# Side-chain changes in a minibinder against a Merdibacter C-GCAxxG-C-C family protein

The starting design was an 88-residue minibinder, a long loop followed by two helices, set against a C-GCAxxG-C-C family protein from Merdibacter.

Target sequence: MNTNTMATLKEKAAEYYMDGYNCAECILHAANEQWQLGLSEADMRLVSGFGAGMQCGDICGALAASVCVISRKIVRTKAHDCPALQPLVQQMISAFEQAAQARTCARIRPRAFNETTRCLTTVETAADILEQLMHAQEEMDALM

Starting binder: DDDEEDEEMVFEDESEYYNSVRQVLIYIMYLLRFLIFLIEALIKELNKKKGYSKAVVRRLTRDITGTIEMIEAALKRLKEVEKEEAKQ

A model of the two together, with the target as the first chain:
Amino acid sequence: MNTNTMATLKEKAAEYYMDGYNCAECILHAANEQWQLGLSEADMRLVSGFGAGMQCGDICGALAASVCVISRKIVRTKAHDCPALQPLVQQMISAFEQAAQARTCARIRPRAFNETTRCLTTVETAADILEQLMHAQEEMDALM
Amino acid sequence: DDDEEDEEMVFEDESEYYNSVRQVLIYIMYLLRFLIFLIEALIKELNKKKGYSKAVVRRLTRDITGTIEMIEAALKRLKEVEKEEAKQ
Repeated sequence: MNTNTMATLKEKAAEYYMDGYNCAECILHAANEQWQLGLSEADMRLVSGFGAGMQCGDICGALAASVCVISRKIVRTKAHDCPALQPLVQQMISAFEQAAQARTCARIRPRAFNETTRCLTTVETAADILEQLMHAQEEMDALM
Repeated sequence: DDDEEDEEMVFEDESEYYNSVRQVLIYIMYLLRFLIFLIEALIKELNKKKGYSKAVVRRLTRDITGTIEMIEAALKRLKEVEKEEAKQ
């Protein structure tokens, strides 16, 4: 397992994706490594079903897993005790939709799928946005 | 052609869950940051050299409006919580 701390989240997620993890799994594994989220292998398998747009072309699995990462990083007890959660998730979704031109696998895939790399660019897009958003969140936490 | 999605982003007002001035202010602060992001995205789309997408502009406009409505609701909540804290 490559533990290069200089790699971006995008680079880590790409490595997991090309190692056979699906689009949701690769995001969670990369984030777990990047931010030491303390997730077990069993915990990380919770997102496996989000692949292929929840196996039906619905919400992008990389996007869904990114939302899981946000939740894991900022929710201490429950969602309604975390006033930042809803706006941060809204921003993640909106930023992803701007970049990918859709939120669902079925609508993204026709534009983004490559026979060799499959949906790698979509994974990289989600990872890049997630890292930027969490970096901005960490800076805000330091000022508060 | 640009009829790419049938579902709007649905904004549920969550301000009623926040019971302190601090929590409501944090909620408002993050909503304002999201609003700025949306406005910047809309300006960027309108400035595209090859022309903008009507569907994207329509979506961003709706999201901006929805976010403003959430901020307005949160401001009402702020007044309620301030009044409640003043009793303590």

The binder's first helix lay across the target's Pro83 to Ala95 stretch and reached target Gln137, Met140 and Met144. Its loop ran past target His80, Gln86 and Gln90, while Arg59 in its second helix formed a salt bridge with target Glu97. All structures here were modeled, so every effect on binding is a prediction, not a measurement.

Each design changed binder residues in the running best, and changes were carried forward only if the design scored above it.

## Design 1: Met9Arg, Glu12Ser and Phe34Trp

Met9Arg, Glu12Ser and Phe34Trp together left computed binding about level. Arg9 gained a salt bridge with target Glu97 but approached the like-charged target Arg103. Ser12 kept the backbone hydrogen bond to target Gln86, and Trp34 hydrogen-bonded to target Ser94. Gains and repulsions may have canceled.

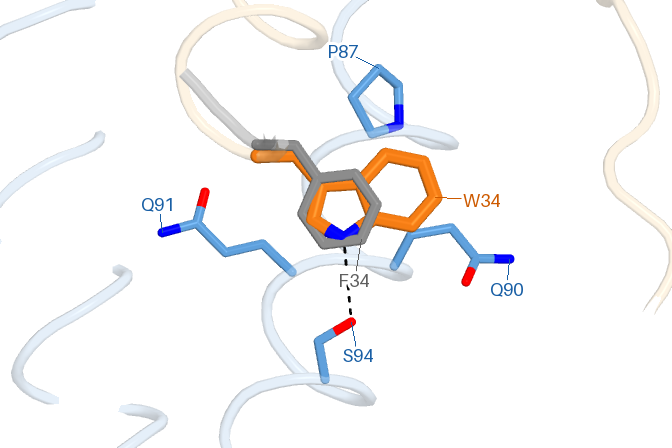
Phe34Trp, with the old side chain gray, the new one orange, and target Pro87, Gln90, Gln91 and Ser94 blue. These views use one predicted model apiece and draw its polar contacts as dashes; the text follows the consensus of the predictions, so the two can differ.

## Design 2: Asp2Glu and Met29Phe

With Asp2Glu and Met29Phe, the design scored about the same as the start. Loop position 2 had no lasting target contact in either form. In the first helix, Phe29 lay against target Met140 and Met144, as methionine had.

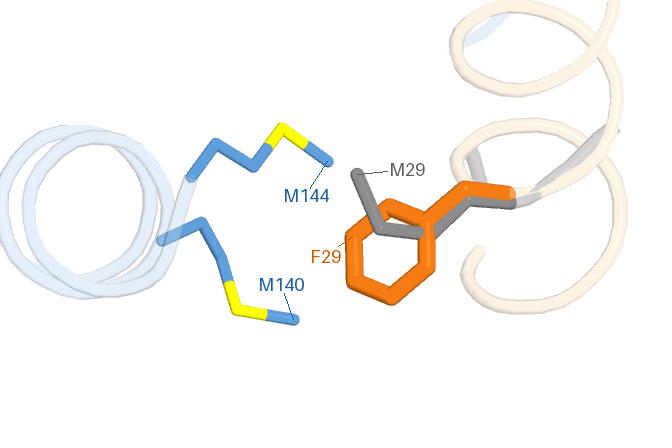
Met29Phe beside target Met140 and Met144.

## Design 3: Met29Phe

Met29Phe alone was expected neither to help nor to hurt. The ring touched target Met140 but no longer Met144, while binder Asp6 gained hydrogen bonds to target Thr104 and the Arg103 backbone. Either hydrophobic side chain apparently suited the methionine patch.

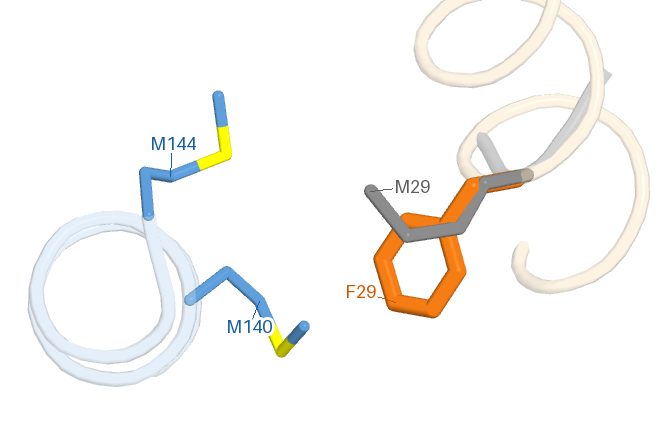
Met29Phe with target Met140 and Met144.

## Design 4: Glu5Met

Glu5Met made little difference to predicted binding. Neither side chain held a steady contact from this loop position, which probably explained why the charge was dispensable.

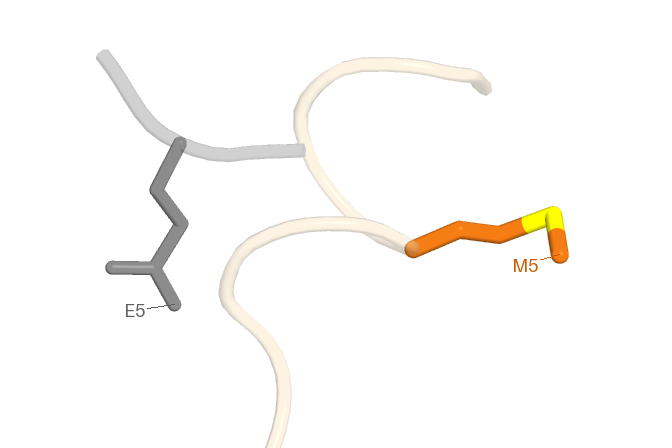
Glu5Met, with the old binder laid onto the new pose and no target residue near enough to draw.

## Design 5: Glu14Gln

Glu14Gln was predicted to strengthen binding and became part of the running best. Both side chains rested against target Gln86, but glutamine removed a charge from a very acidic loop, perhaps helping it settle. Binder Asp6 gained hydrogen bonds to target Thr104 and the Arg103 backbone, although these had appeared without benefit in design 3.

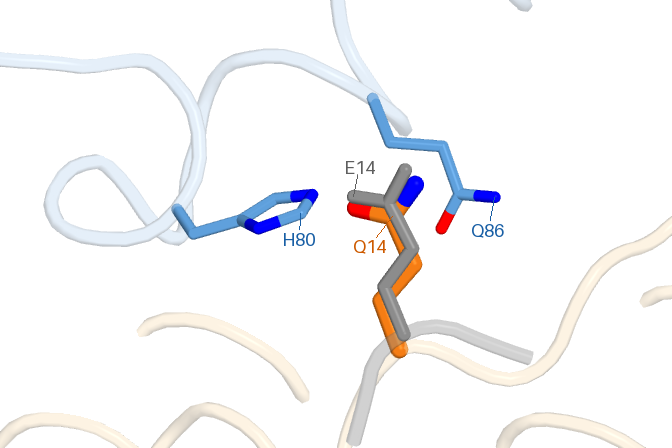
Glu14Gln near target His80 and Gln86.

## Design 6: Gln14Glu, Tyr30His and Arg33Gln

Computed binding went down with Gln14Glu, Tyr30His and Arg33Gln. The smaller His30 kept the hydrogen bond to target Gln137 but touched target Met140 in place of Met144, and position 33 stayed against Met140. Reversing the previous gain at position 14 could have explained the drop, so the helix changes could not be judged separately.

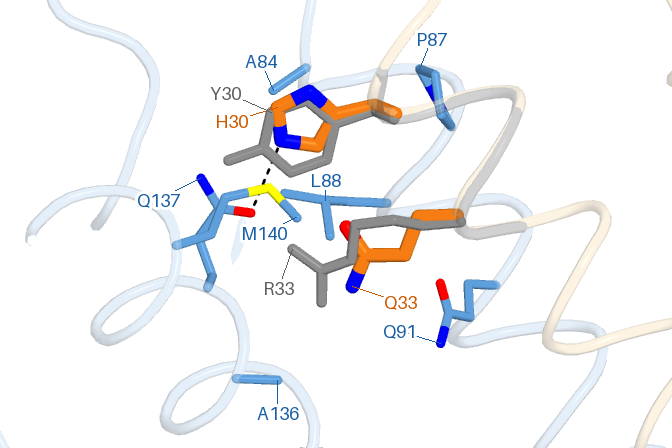
Tyr30His and Arg33Gln among target Ala84, Pro87, Leu88, Gln137 and Met140.

## Design 7: Tyr18Leu

Tyr18Leu scored roughly level with the running best. Leucine preserved the loop's contact with target Pro83, although binder Gln23 lost its own. Covering that nonpolar proline did not seem to require an aromatic ring.

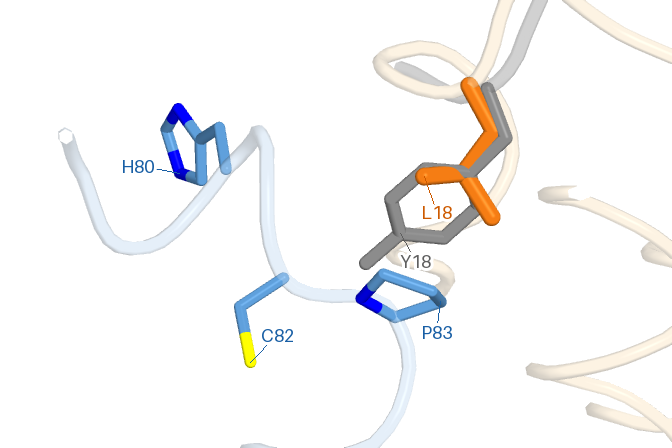
Tyr18Leu beside target His80, Cys82 and Pro83.

## Design 8: Phe37Tyr

Predicted binding held steady with Phe37Tyr. The ring, on the first helix, still lay along target Gln91, Ser94 and Ala95 but lost Gln98. Its new hydroxyl found no hydrogen-bond partner on the target.

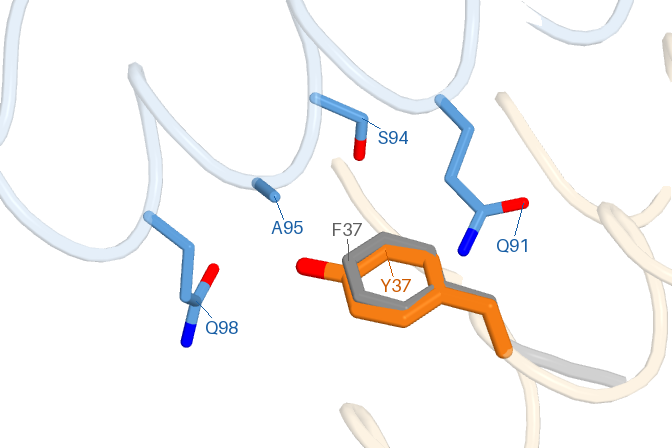
Phe37Tyr with target Gln91, Ser94, Ala95 and Gln98.

## Design 9: Asp6Ser, Gln14Trp and Leu31Val

Asp6Ser, Gln14Trp and Leu31Val left computed binding essentially unchanged. Ser6 gave up a salt bridge with target Arg107 and contacts with target Arg103 and Thr104, but replaced a repulsion from target Glu97 with a hydrogen bond. Trp14 spread onto target Ala79, His80 and Leu85, whereas the shorter Val31 only grazed target Pro87. These effects may have offset one another.

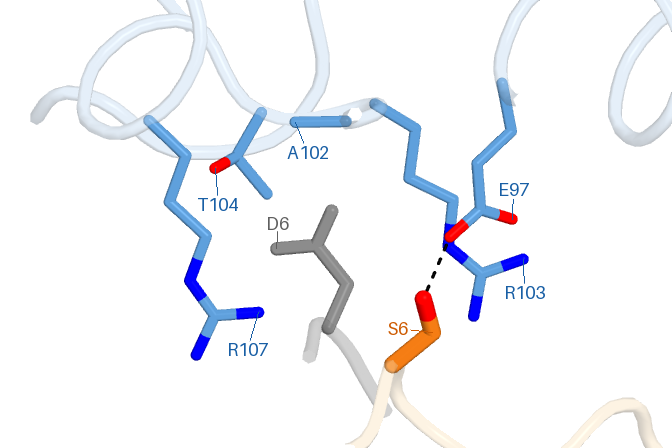
Asp6Ser near target Glu97, Arg103, Thr104 and Arg107.

## Design 10: Glu4Asp and Phe34Gln

Glu4Asp with Phe34Gln was predicted to weaken binding greatly. Position 4 lost its backbone hydrogen bond to target Arg107. Binder Phe34 had covered target Gln90, Gln91 and Ser94, whereas glutamine offered only a hydrogen bond to Gln90. Polar side chains also present carbon surfaces that a ring can bury, so lost packing was a plausible cause, though neither change was tested alone.

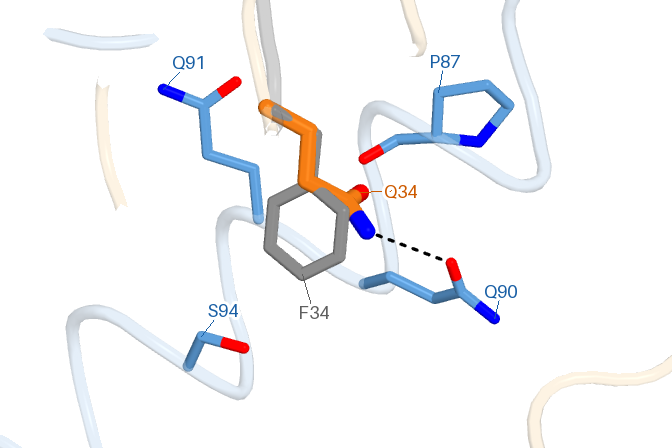
Phe34Gln facing target Pro87, Gln90, Gln91 and Ser94.

## Design 11: Glu7Asp, Tyr18Asn and Arg33Lys

The combination of Glu7Asp, Tyr18Asn and Arg33Lys was expected to hurt. Asp7 gained a salt bridge with target Arg107, but neighboring binder Asp6 lost its hold on target Arg103. Lys33 stayed against target Met140, while the small, polar Asn18 scarcely reached target Pro83. The loop's losses may have outweighed its new charge pair.

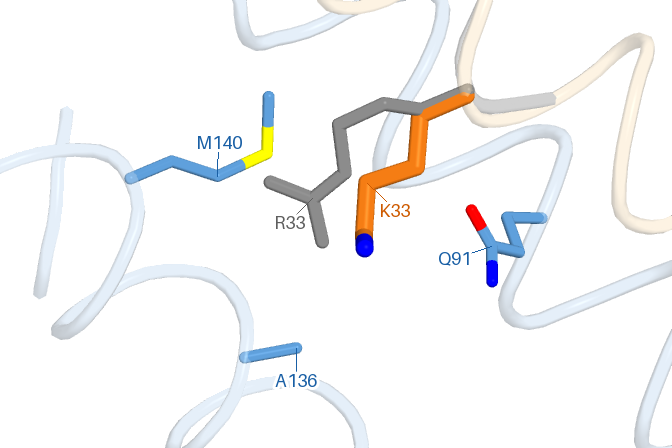
Arg33Lys near target Gln91, Ala136 and Met140.

## Design 12: Tyr18Phe, Met29Phe and Arg33Asn

Computed binding went up with Tyr18Phe, Met29Phe and Arg33Asn, and all three were carried forward. Phe18 reached target Cys82 as well as Pro83. Positions 29 and 33 kept their methionine contacts, and binder Tyr30 gained contact with target Met140 and a hydrogen bond to the target Gln137 backbone. Closer nonpolar packing may have been responsible. Met29Phe alone had been neutral, which pointed to the other changes or to the combination.

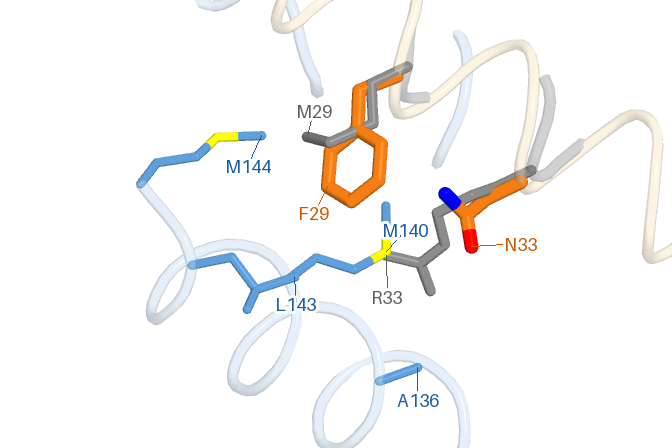
Met29Phe and Arg33Asn beside target Ala136, Met140, Leu143 and Met144.

## Design 13: Glu8Pro and Lys83Ala

Glu8Pro with Lys83Ala scored above the running best and replaced it. Position 8 only brushed target Arg103 before and after, and binder position 83, in the second helix, had no steady contact. Binder Phe37 regained target Gln98, but the contacts otherwise offered little explanation. Proline may have stiffened the loop in a useful shape.

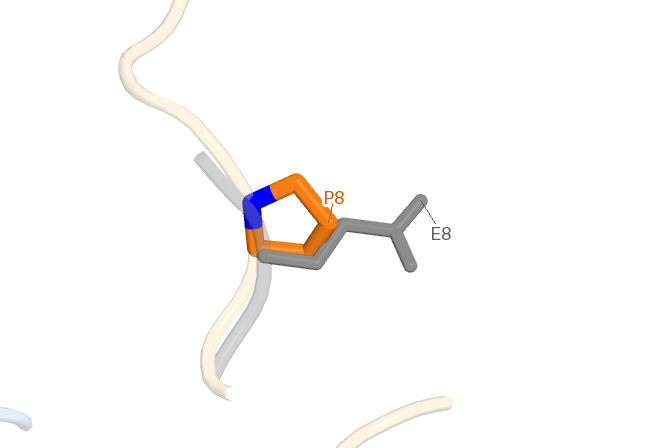
Glu8Pro, with no target residue close enough to show.

## Design 14: Tyr17Val and Asn33Pro

Tyr17Val and Asn33Pro were together predicted to weaken binding. Val17 still touched target His80, but Pro33 lost the hydrogen bond that asparagine made to target Gln91 in the running best. Binder Phe37 also lost target Gln91 and Gln98. Proline cannot donate a helical backbone hydrogen bond, so it may have distorted the first helix.

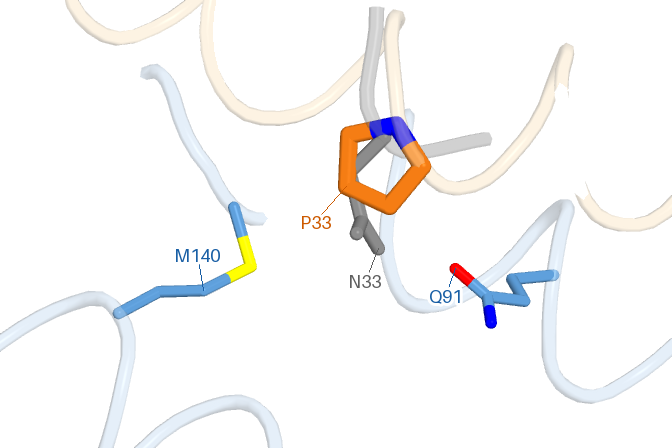
Asn33Pro with target Gln91 and Met140.

## Design 15: Tyr17His, Phe18Leu and Ala41Leu

The design carrying Tyr17His, Phe18Leu and Ala41Leu scored below the running best. His17 remained on target His80, while Leu18 kept target Pro83 but lost Cys82. Leu41 reached target Gln98 as binder Phe37 lost it, suggesting that the added bulk merely traded one contact for another while the loop's packing shrank.

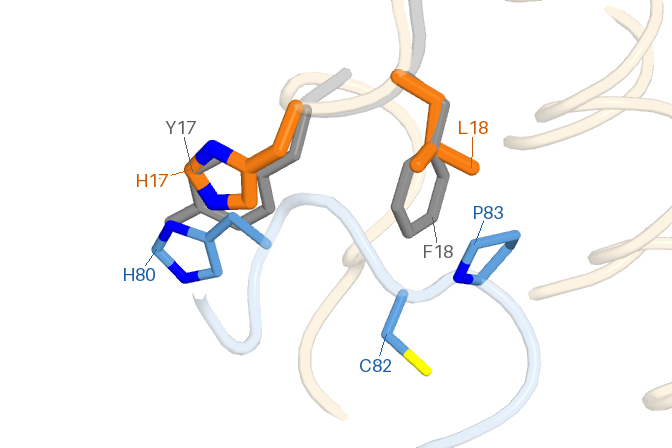
Phe18Leu and Tyr17His beside target His80, Cys82 and Pro83.

## Design 16: Tyr17Gln

Tyr17Gln had no clear effect on computed binding and was not kept. Glutamine rested against target His80 as tyrosine had. This tolerance hinted that the accompanying changes mattered more in designs 14 and 15.

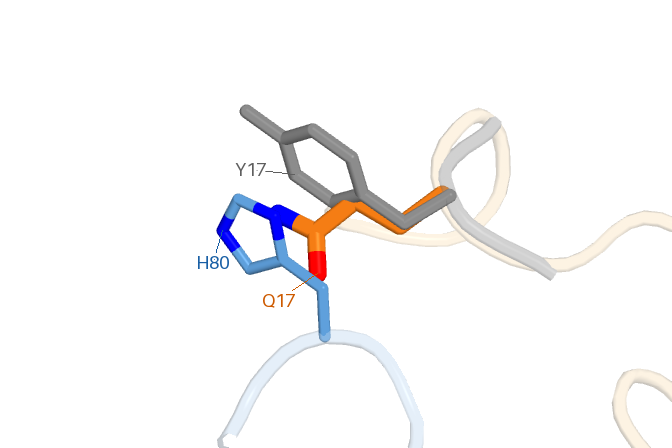
Tyr17Gln next to target His80.

## The final design and what the target favored

Design 13 was the overall best, carrying Glu8Pro, Glu14Gln, Tyr18Phe, Met29Phe, Arg33Asn and Lys83Ala. It scored far above the start, and its interface was predicted with confidence.

Final binder: DDDEEDEPMVFEDQSEYFNSVRQVLIYIFYLLNFLIFLIEALIKELNKKKGYSKAVVRRLTRDITGTIEMIEAALKRLKEVEAEEAKQ

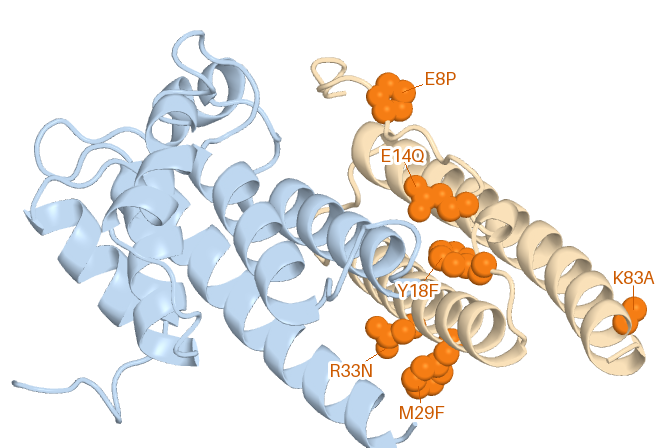
The final complex, with the target pale blue, the binder pale orange and side chains that differ from the start as orange spheres.

The predictions favored an aromatic face on the binder's first helix: Tyr30 between target Pro87, Leu88 and the methionine patch, with Phe34 and Phe37 along the target helix from Gln90 to Gln98. Position 29 accepted methionine or phenylalanine, position 37 also accepted tyrosine, and Asn33 supplied a hydrogen bond to target Gln91. Binder Ile26, Tyr27 and Arg59 also contacted the target but were never varied.

In the loop, the models favored an uncharged residue at position 14 and a hydrophobic one at 18, with phenylalanine there in the best design. Acidic residues at 4 and 6 paired with target Arg107. The changes to avoid, each seen only in combination, were a polar replacement for the ring at 34, a small polar residue at 18, and proline within the contacting helix.